User: How does this starting minibinder sit against its target, a cyanobacterial pentapeptide repeat-containing protein, or possibly one domain of it?

Target: MNEIENLVRRYEGGERNFRHINLEGANLSNLDFKGADFGGANLRGADLSGADFSGADLSEADLRDANLTETNLNNANLRLSDQRGADLSHAQLKGADLGGSKTSSGARLPELPD

Starting binder: MSFAEEVERLIDEGNFEELLEALKEKYEEAEEFVDSNGGSSKGMPPVYNLVIPVAAQAEQITDEEKLKKYMESVLEVLKEQ

Predicted structure:
Amino acid sequence: MNEIENLVRRYEGGERNFRHINLEGANLSNLDFKGADFGGANLRGADLSGADFSGADLSEADLRDANLTETNLNNANLRLSDQRGADLSHAQLKGADLGGSKTSSGARLPELPD
Amino acid sequence: MSFAEEVERLIDEGNFEELLEALKEKYEEAEEFVDSNGGSSKGMPPVYNLVIPVAAQAEQITDEEKLKKYMESVLEVLKEQ
Repeated sequence: MNEIENLVRRYEGGERNFRHINLEGANLSNLDFKGADFGGANLRGADLSGADFSGADLSEADLRDANLTETNLNNANLRLSDQRGADLSHAQLKGADLGGSKTSSGARLPELPD
Repeated sequence: MSFAEEVERLIDEGNFEELLEALKEKYEEAEEFVDSNGGSSKGMPPVYNLVIPVAAQAEQITDEEKLKKYMESVLEVLKEQ
């Protein structure tokens, strides 16, 4: 069983805590991780294209060079994530919180006001 | 007029409905760039990379004073682009 198949099996089994997991370069395209906690995860260079991360916690995640094209990030927590070099084309971001994150070009976004 | 100058003017005028519309229009320009570039954001102007998340965040702010403060912070980032 490869690492991604194991991850999917854990999620389908009801596991939601994947904080600090190392998924560098992983192919997660078109997968469903709705509501999962990936806070602090290493997703550098990972392919999240078309995946459903709606409501997920990606706070402090390393998303450098990640493919986020067409990723559902509605209501996701992306606070303090690092998105330098990431591709967010057609990503869904309604309700997402990106405060303090670094954009794909390296600019740091302001925090949402209290 | 640059986008940063447009944002600054709209903040100064207190014209927040127009400010949100300008962000939405710039976001649509970014999406059109990707569509005309074969679905790729490669080579996308840095202003578009900033506007995509900013438009999403600004829509969540219903208090005009808080929106003003948020957009003043965004303006500083825009000026650095």

Expert: The structures and outcomes here all come from computation, with nothing measured experimentally. The binder's second helix meets target Ser89 and His90, and the following loop reaches target Asp87. Its third helix lies across target Leu93, Leu98 and Leu109, while its fourth covers the target's tail, Pro110 to Asp114. This design is the first baseline, and a mutant replaces it only by improving on it.

User: What happens with leucine 50 to valine plus proline 53 to asparagine?

Expert: The pair is a large predicted loss. Binder Leu50 touches target Leu109, and binder Pro53 touches target Leu98 and Leu109, but the mutant has no reliable placement. A shorter side chain and a polar one may cover these leucines poorly, though their effects cannot be separated.

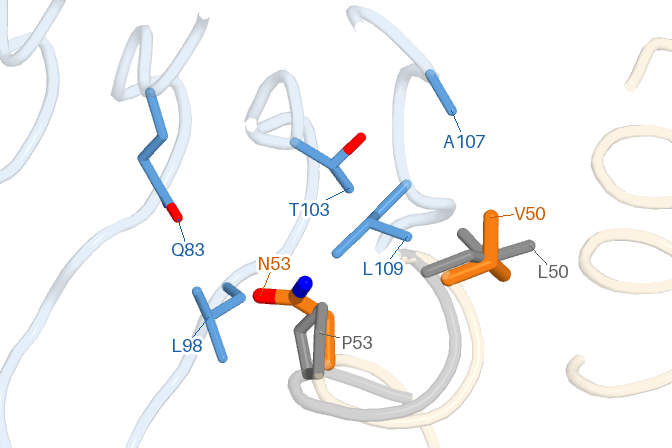
Leucine 50 to valine and proline 53 to asparagine near target Leu98 and Leu109, with old side chains gray, new ones orange and target residues blue. These views use one predicted model apiece and draw its polar contacts as dashes; the description keeps to bonds found in a majority of the models.

User: And glutamate 31 to tyrosine with proline 53 to leucine?

Expert: This is computed to be favorable and becomes the baseline. Binder Tyr31 rests against target His90, as the glutamate does, but hydrogen-bonds to its backbone. Binder Leu53 retains target Leu98 and Leu109 and adds Thr103, plausibly filling that nonpolar patch better. Elsewhere, contacts shift, and binder Asp35 loses its bond to target His90. Neither substitution can take sole credit.

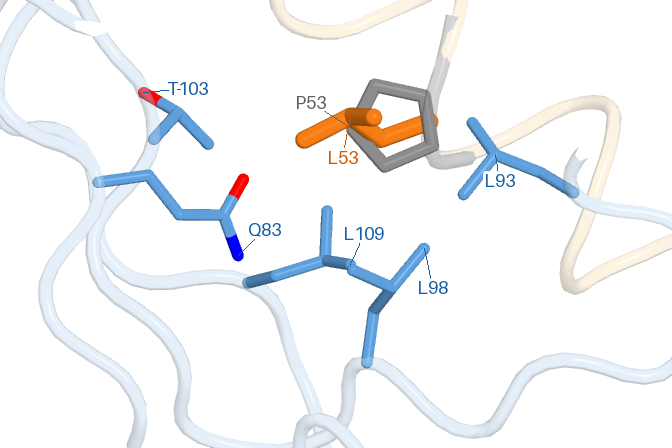
Proline 53 to leucine, with target Leu98, Thr103 and Leu109.

User: What about leucine 53 to isoleucine?

Expert: It is predicted to destabilize the complex greatly. Isoleucine touches the same target residues, although binder Val77 loses a baseline contact with target Pro110. That hardly explains so large an effect; branching nearer the backbone may fit the helix or the patch less well.

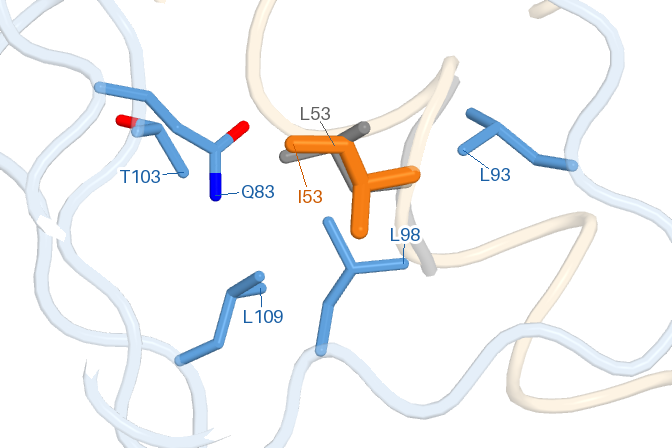
Leucine 53 to isoleucine, with target Leu98, Thr103 and Leu109.

User: How does glutamine 60 to aspartate fare?

Expert: The result is a large predicted loss. Binder Gln60, in the third helix, lies against target Gly95 and hydrogen-bonds to the Ala96 backbone. Aspartate bonds to the Gly95 backbone instead, and binder Val77 leaves target Pro110. Negative charge may sit badly among this loop's carbonyl oxygens.

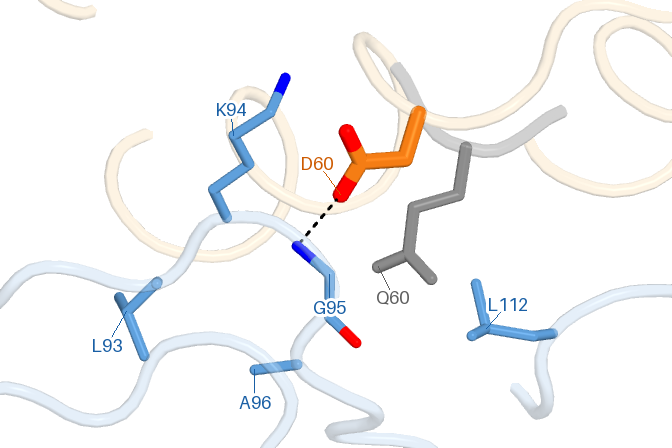
Glutamine 60 to aspartate, with target Gly95 and Ala96.

User: Leucine 50 to methionine, together with lysine 66 to leucine?

Expert: Together they are computed to be strongly unfavorable, and the binder's position becomes uncertain. In the baseline, binder Leu50 only grazes target Thr103 and Leu109, while binder Lys66 touches target Pro113 and Asp114 and bonds to the latter's backbone. Removing a positive charge beside that acidic tail could matter, but so could the methionine.

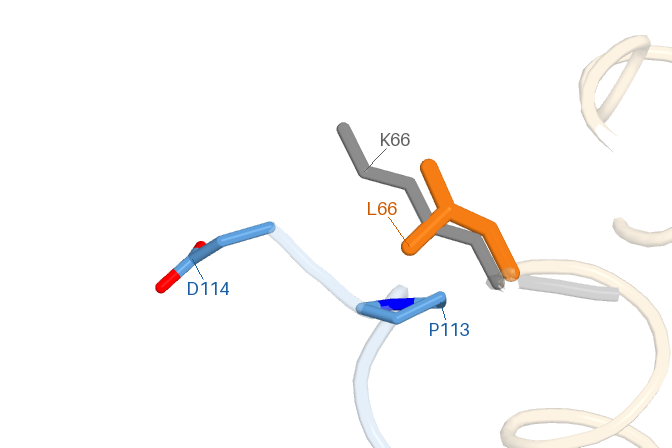
Lysine 66 to leucine, with target Pro113 and Asp114.

User: What does leucine 53 to alanine do?

Expert: It brings a large predicted loss. Alanine keeps target Leu109 but reaches neither Leu98 nor Thr103. Binder Gln57 also loses its bond to the target Ala96 backbone, and binder Tyr70 leaves target Leu112. A methyl group seems too small to fill the patch.

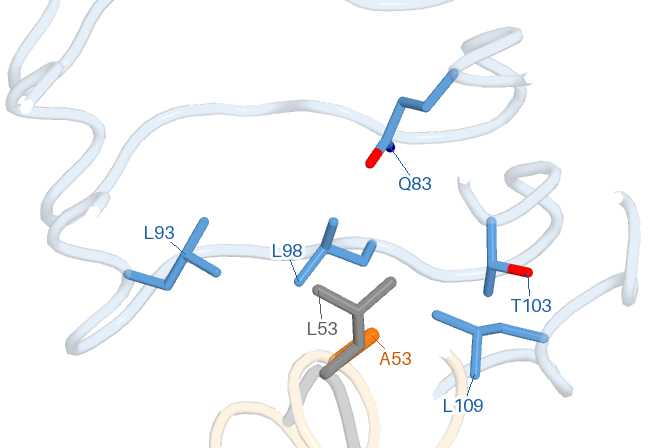
Leucine 53 to alanine, with target Leu98, Thr103 and Leu109.

User: How about serine 40 to phenylalanine with tyrosine 70 to serine?

Expert: This mutant is predicted to destabilize the complex severely, and no dependable arrangement emerges. Binder Ser40, in a loop, just brushes target Asp87 and Ser89, whereas binder Tyr70 spans target Pro110 through Pro113. Losing that broad aromatic surface is a plausible cause, although this pair alone cannot establish it.

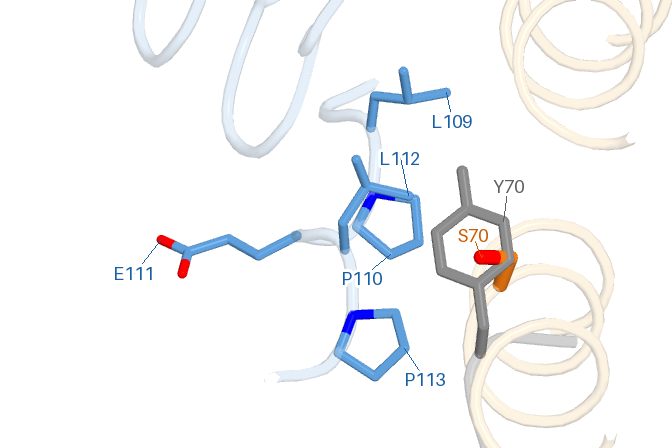
Tyrosine 70 to serine, with the mutant laid onto the earlier design's pose beside target Pro110 through Pro113.

User: And leucine 50 to phenylalanine plus glutamine 57 to asparagine?

Expert: The combination is computed to be very unfavorable, leaving the binding geometry unresolved. Binder Gln57 hydrogen-bonds to the backbone of target Ala96 and Leu98 and also touches Asp97, Leu109 and Leu112. Asparagine may be too short for those bonds, or phenylalanine may crowd the space at binder position 50.

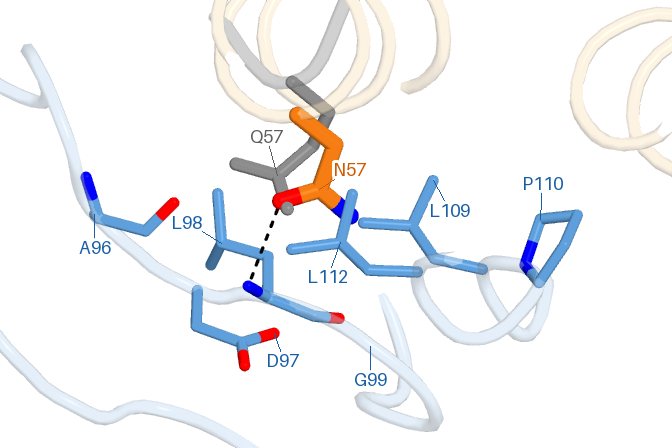
Glutamine 57 to asparagine, with target Ala96, Leu98, Leu109 and Leu112.

User: What comes of asparagine 49 to threonine?

Expert: The prediction is essentially unchanged, so the baseline stays. Binder Asn49, in the third helix, hydrogen-bonds to target Thr103 and Ser104. Threonine touches and bonds to target Ser105 instead. This hydroxyl-rich stretch apparently offers alternative partners to a small polar side chain.

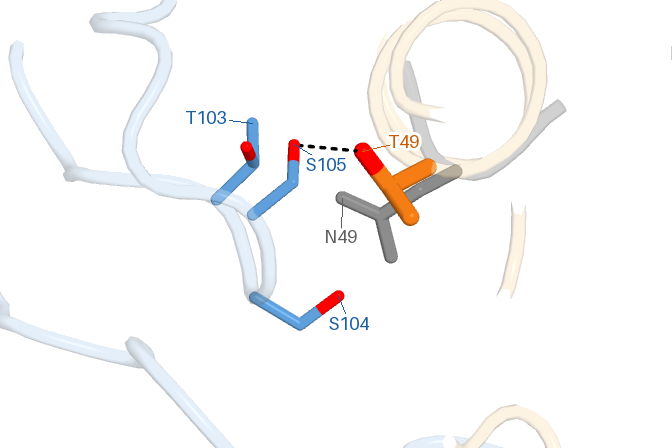
Asparagine 49 to threonine, with target Thr103, Ser104 and Ser105.

User: And glutamine 60 to leucine?

Expert: It is computed to be about neutral and is not carried forward. Leucine gives up the bond to the target Ala96 backbone, keeps Gly95 and reaches Leu112. The added nonpolar contact may offset the missing hydrogen bond.

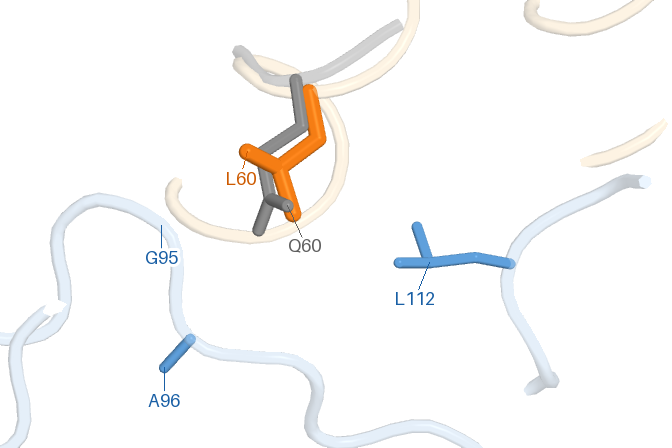
Glutamine 60 to leucine, with target Gly95, Ala96 and Leu112.

User: What about glutamine 60 to glutamate?

Expert: A large predicted loss follows. Glutamate still touches target Gly95 but lacks the Ala96 backbone bond, while binder Ile61 and Val77 lose target Leu112 and Pro110, respectively. Since glutamate matches glutamine in size, aspartate also suffers and leucine is tolerated, negative charge is the likely problem.

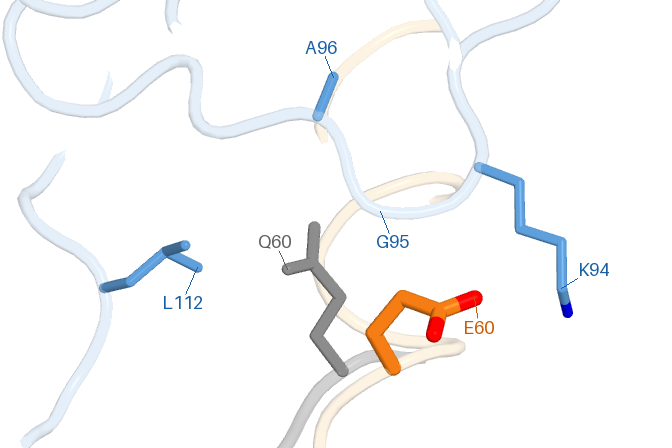
Glutamine 60 to glutamate, with target Gly95, Ala96 and Leu112.

User: How does tyrosine 70 to tryptophan with serine 73 to isoleucine turn out?

Expert: These are predicted to destabilize the complex considerably. Binder Trp70 still covers target Pro110, Leu112 and Pro113 and now bonds to the Glu111 backbone, and binder Ile73 keeps target Pro110. Binder Asp35 regains target His90, but binder Lys66 and Val77 lose close contact with target Asp114 and Pro110, respectively. The combined bulk may disturb how the fourth helix sits.

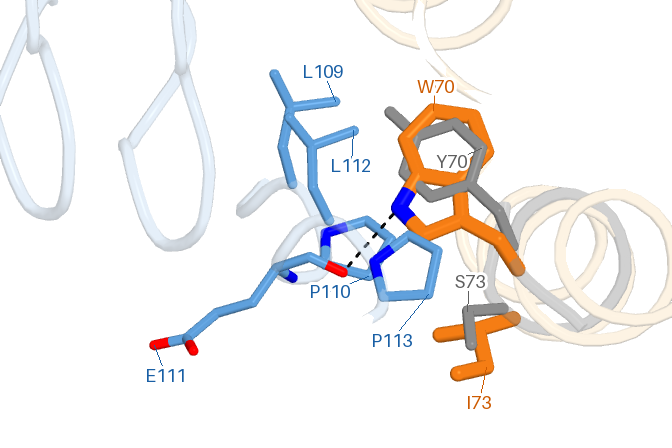
Tyrosine 70 to tryptophan and serine 73 to isoleucine, with target Pro110 through Pro113.

User: Serine 41 to isoleucine, along with glutamine 57 to tryptophan?

Expert: That is a large predicted loss, with no trustworthy model of the complex. Binder Ser41 hydrogen-bonds to target Asp87 and, through its backbone, to Ser89. Isoleucine lacks its hydroxyl, and tryptophan is unlikely to reproduce the bonds from binder Gln57 to the target backbone. Either could be responsible.

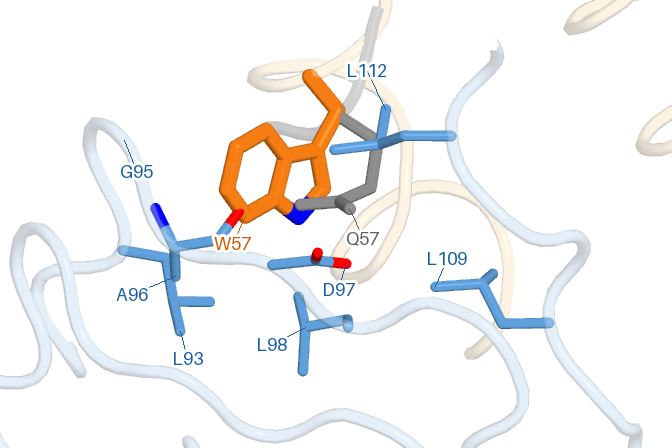
Glutamine 57 to tryptophan, with the mutant laid onto the earlier design's pose beside target Ala96, Leu98 and Leu112.

User: What does asparagine 49 to lysine give?

Expert: It is computed to be highly unfavorable. The baseline bonds to target Thr103 and Ser104 through this residue, but the mutant cannot be placed with any certainty. Given that threonine is tolerated, lysine's length or charge probably suits this close polar contact poorly.

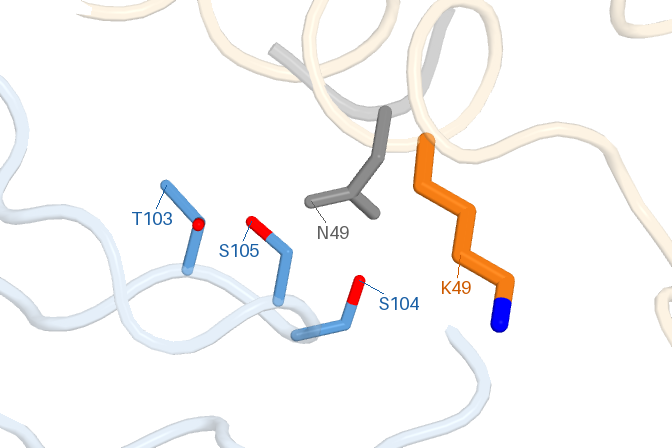
Asparagine 49 to lysine, with target Thr103, Ser104 and Ser105.

User: And serine 40 to phenylalanine on its own?

Expert: It is predicted to stabilize the complex greatly, making this the new baseline. Where serine hardly reaches the target, binder Phe40 lies against target Asp87, Leu88, Ser89 and Ser104, and its backbone bonds to Asp87 and Ser89. Binder Ser41 gives up its hydrogen bonds, binder Asp35 regains target His90, and binder Asn49 shifts its bonding toward target Ser105. The ring probably anchors the loop by filling unused space. This also implicates tyrosine 70 to serine in the earlier paired loss.

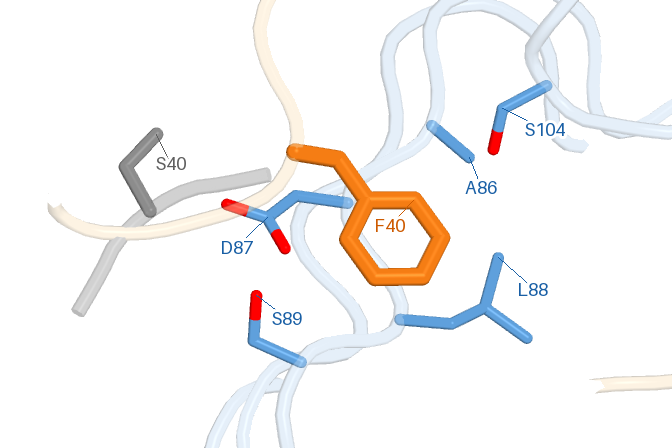
Serine 40 to phenylalanine, with the old binder laid onto the new pose beside target Asp87, Leu88, Ser89 and Ser104.

User: What about phenylalanine 40 to tyrosine?

Expert: There is little predicted change, and phenylalanine stays. Tyrosine keeps the same contacts and backbone bonds, suggesting that the ring does the work and the hydroxyl adds little.

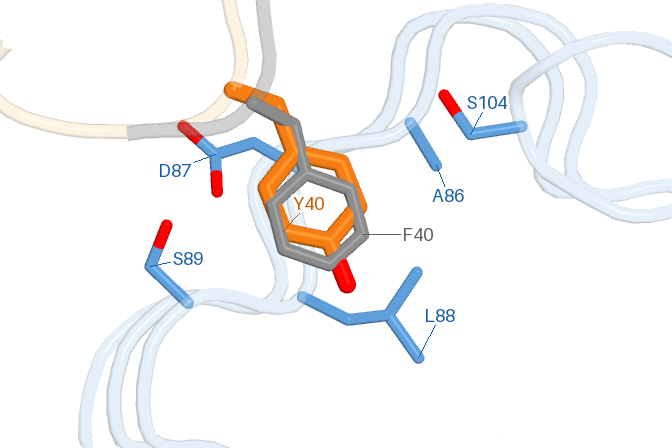
Phenylalanine 40 to tyrosine, with target Asp87, Leu88, Ser89 and Ser104.

User: How does alanine 56 to isoleucine with lysine 66 to leucine fare?

Expert: The pair is computed to be strongly unfavorable. Binder Ile56 still touches target Leu93, and binder Leu66 keeps target Pro113 and Asp114 but loses the backbone bond. Binder Leu50 gains target Leu109, while binder Tyr31, Phe40 and Asn49 each shed contact. Extra bulk or lost charge may shift the binder, and neither is isolated.

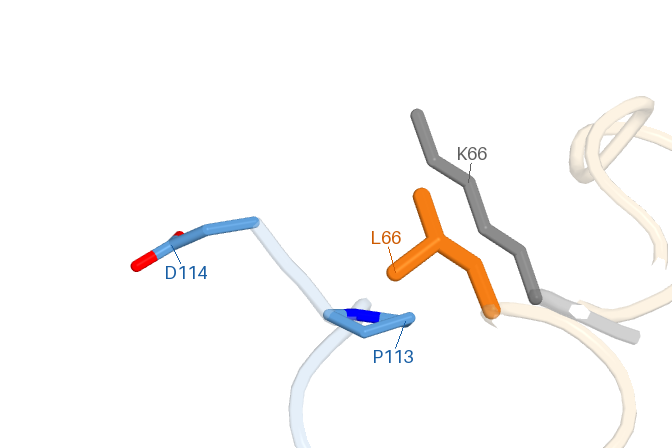
Lysine 66 to leucine, with target Pro113 and Asp114.

User: And tyrosine 31 to serine plus glutamine 81 to phenylalanine?

Expert: This is a predicted loss, though a moderate one. Binder Ser31 makes no lasting target contact, giving up the tyrosine's hold on target His90. At the binder's end, Phe81 rests on target Ala107, which glutamine only skims, and binder Asn49 settles against target Ser105. These additions may not compensate for the missing tyrosine, though the substitutions' effects remain mixed.

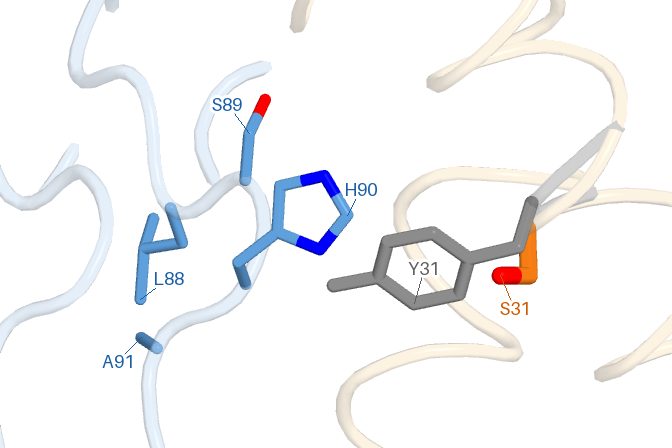
Tyrosine 31 to serine, with target Ser89 and His90.

User: What happens with leucine 50 to glutamine?

Expert: The predicted loss is large. Binder Leu50 only grazes target Leu109, whereas glutamine hydrogen-bonds to target Thr103 and Ser105. Binder Val77 gains target Ala107, but binder Asn49 loses its bonds to Thr103 and the Ser105 backbone, and binder Phe40 leaves target Ser104. Glutamine may compete with its neighbor for partners, so new hydrogen bonds need not mean a predicted gain.

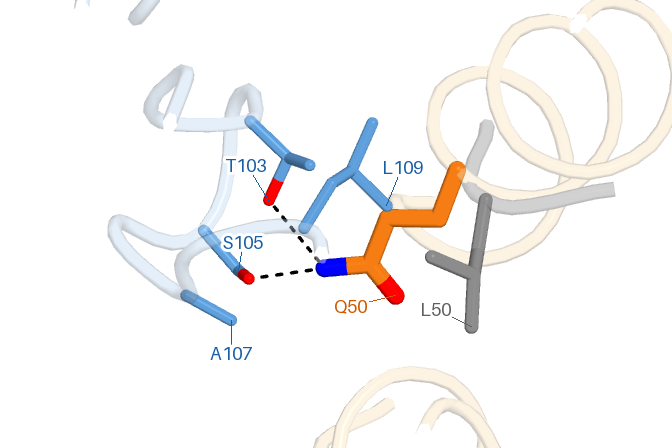
Leucine 50 to glutamine, with target Thr103, Ser105 and Leu109.

User: Which design comes out best overall?

Expert: It is the one carrying glutamate 31 to tyrosine, serine 40 to phenylalanine and proline 53 to leucine. It is a large predicted gain over the start, and its interface is modelled with confidence.

Final binder: MSFAEEVERLIDEGNFEELLEALKEKYEEAYEFVDSNGGFSKGMPPVYNLVILVAAQAEQITDEEKLKKYMESVLEVLKEQ

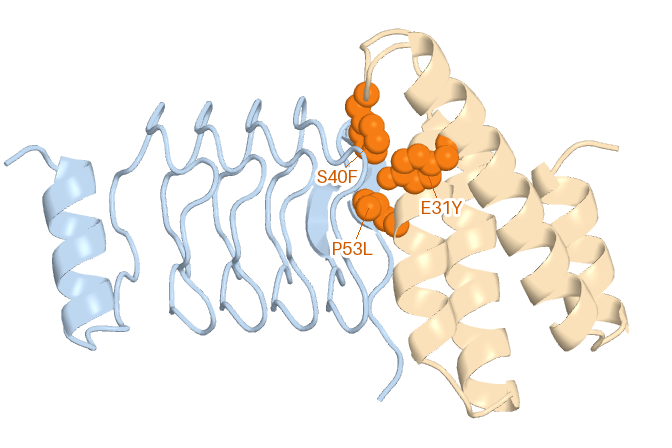
The whole final complex, with the target pale blue, the binder pale orange and side chains that differ from the start as orange spheres.

User: What does this target want from a binder?

Expert: The predictions favor an aromatic ring at binder position 40, against target Asp87 to Ser89 and Ser104, and leucine at 53, over target Leu98, Thr103 and Leu109. Position 49 suits a small polar side chain, asparagine or threonine, and position 60 an uncharged one, glutamine or leucine. Leucine is best kept at 50 despite its slight contact.

Paired substitutions give weaker support for keeping binder Tyr31 against target His90, Gln57 bonded to the target backbone, Lys66 beside target Asp114 and Tyr70 along the proline-rich tail.

The predictions argue against negative charge at binder position 60, lysine at 49, glutamine at 50, alanine or isoleucine at 53, and added bulk at 70 and 73 together.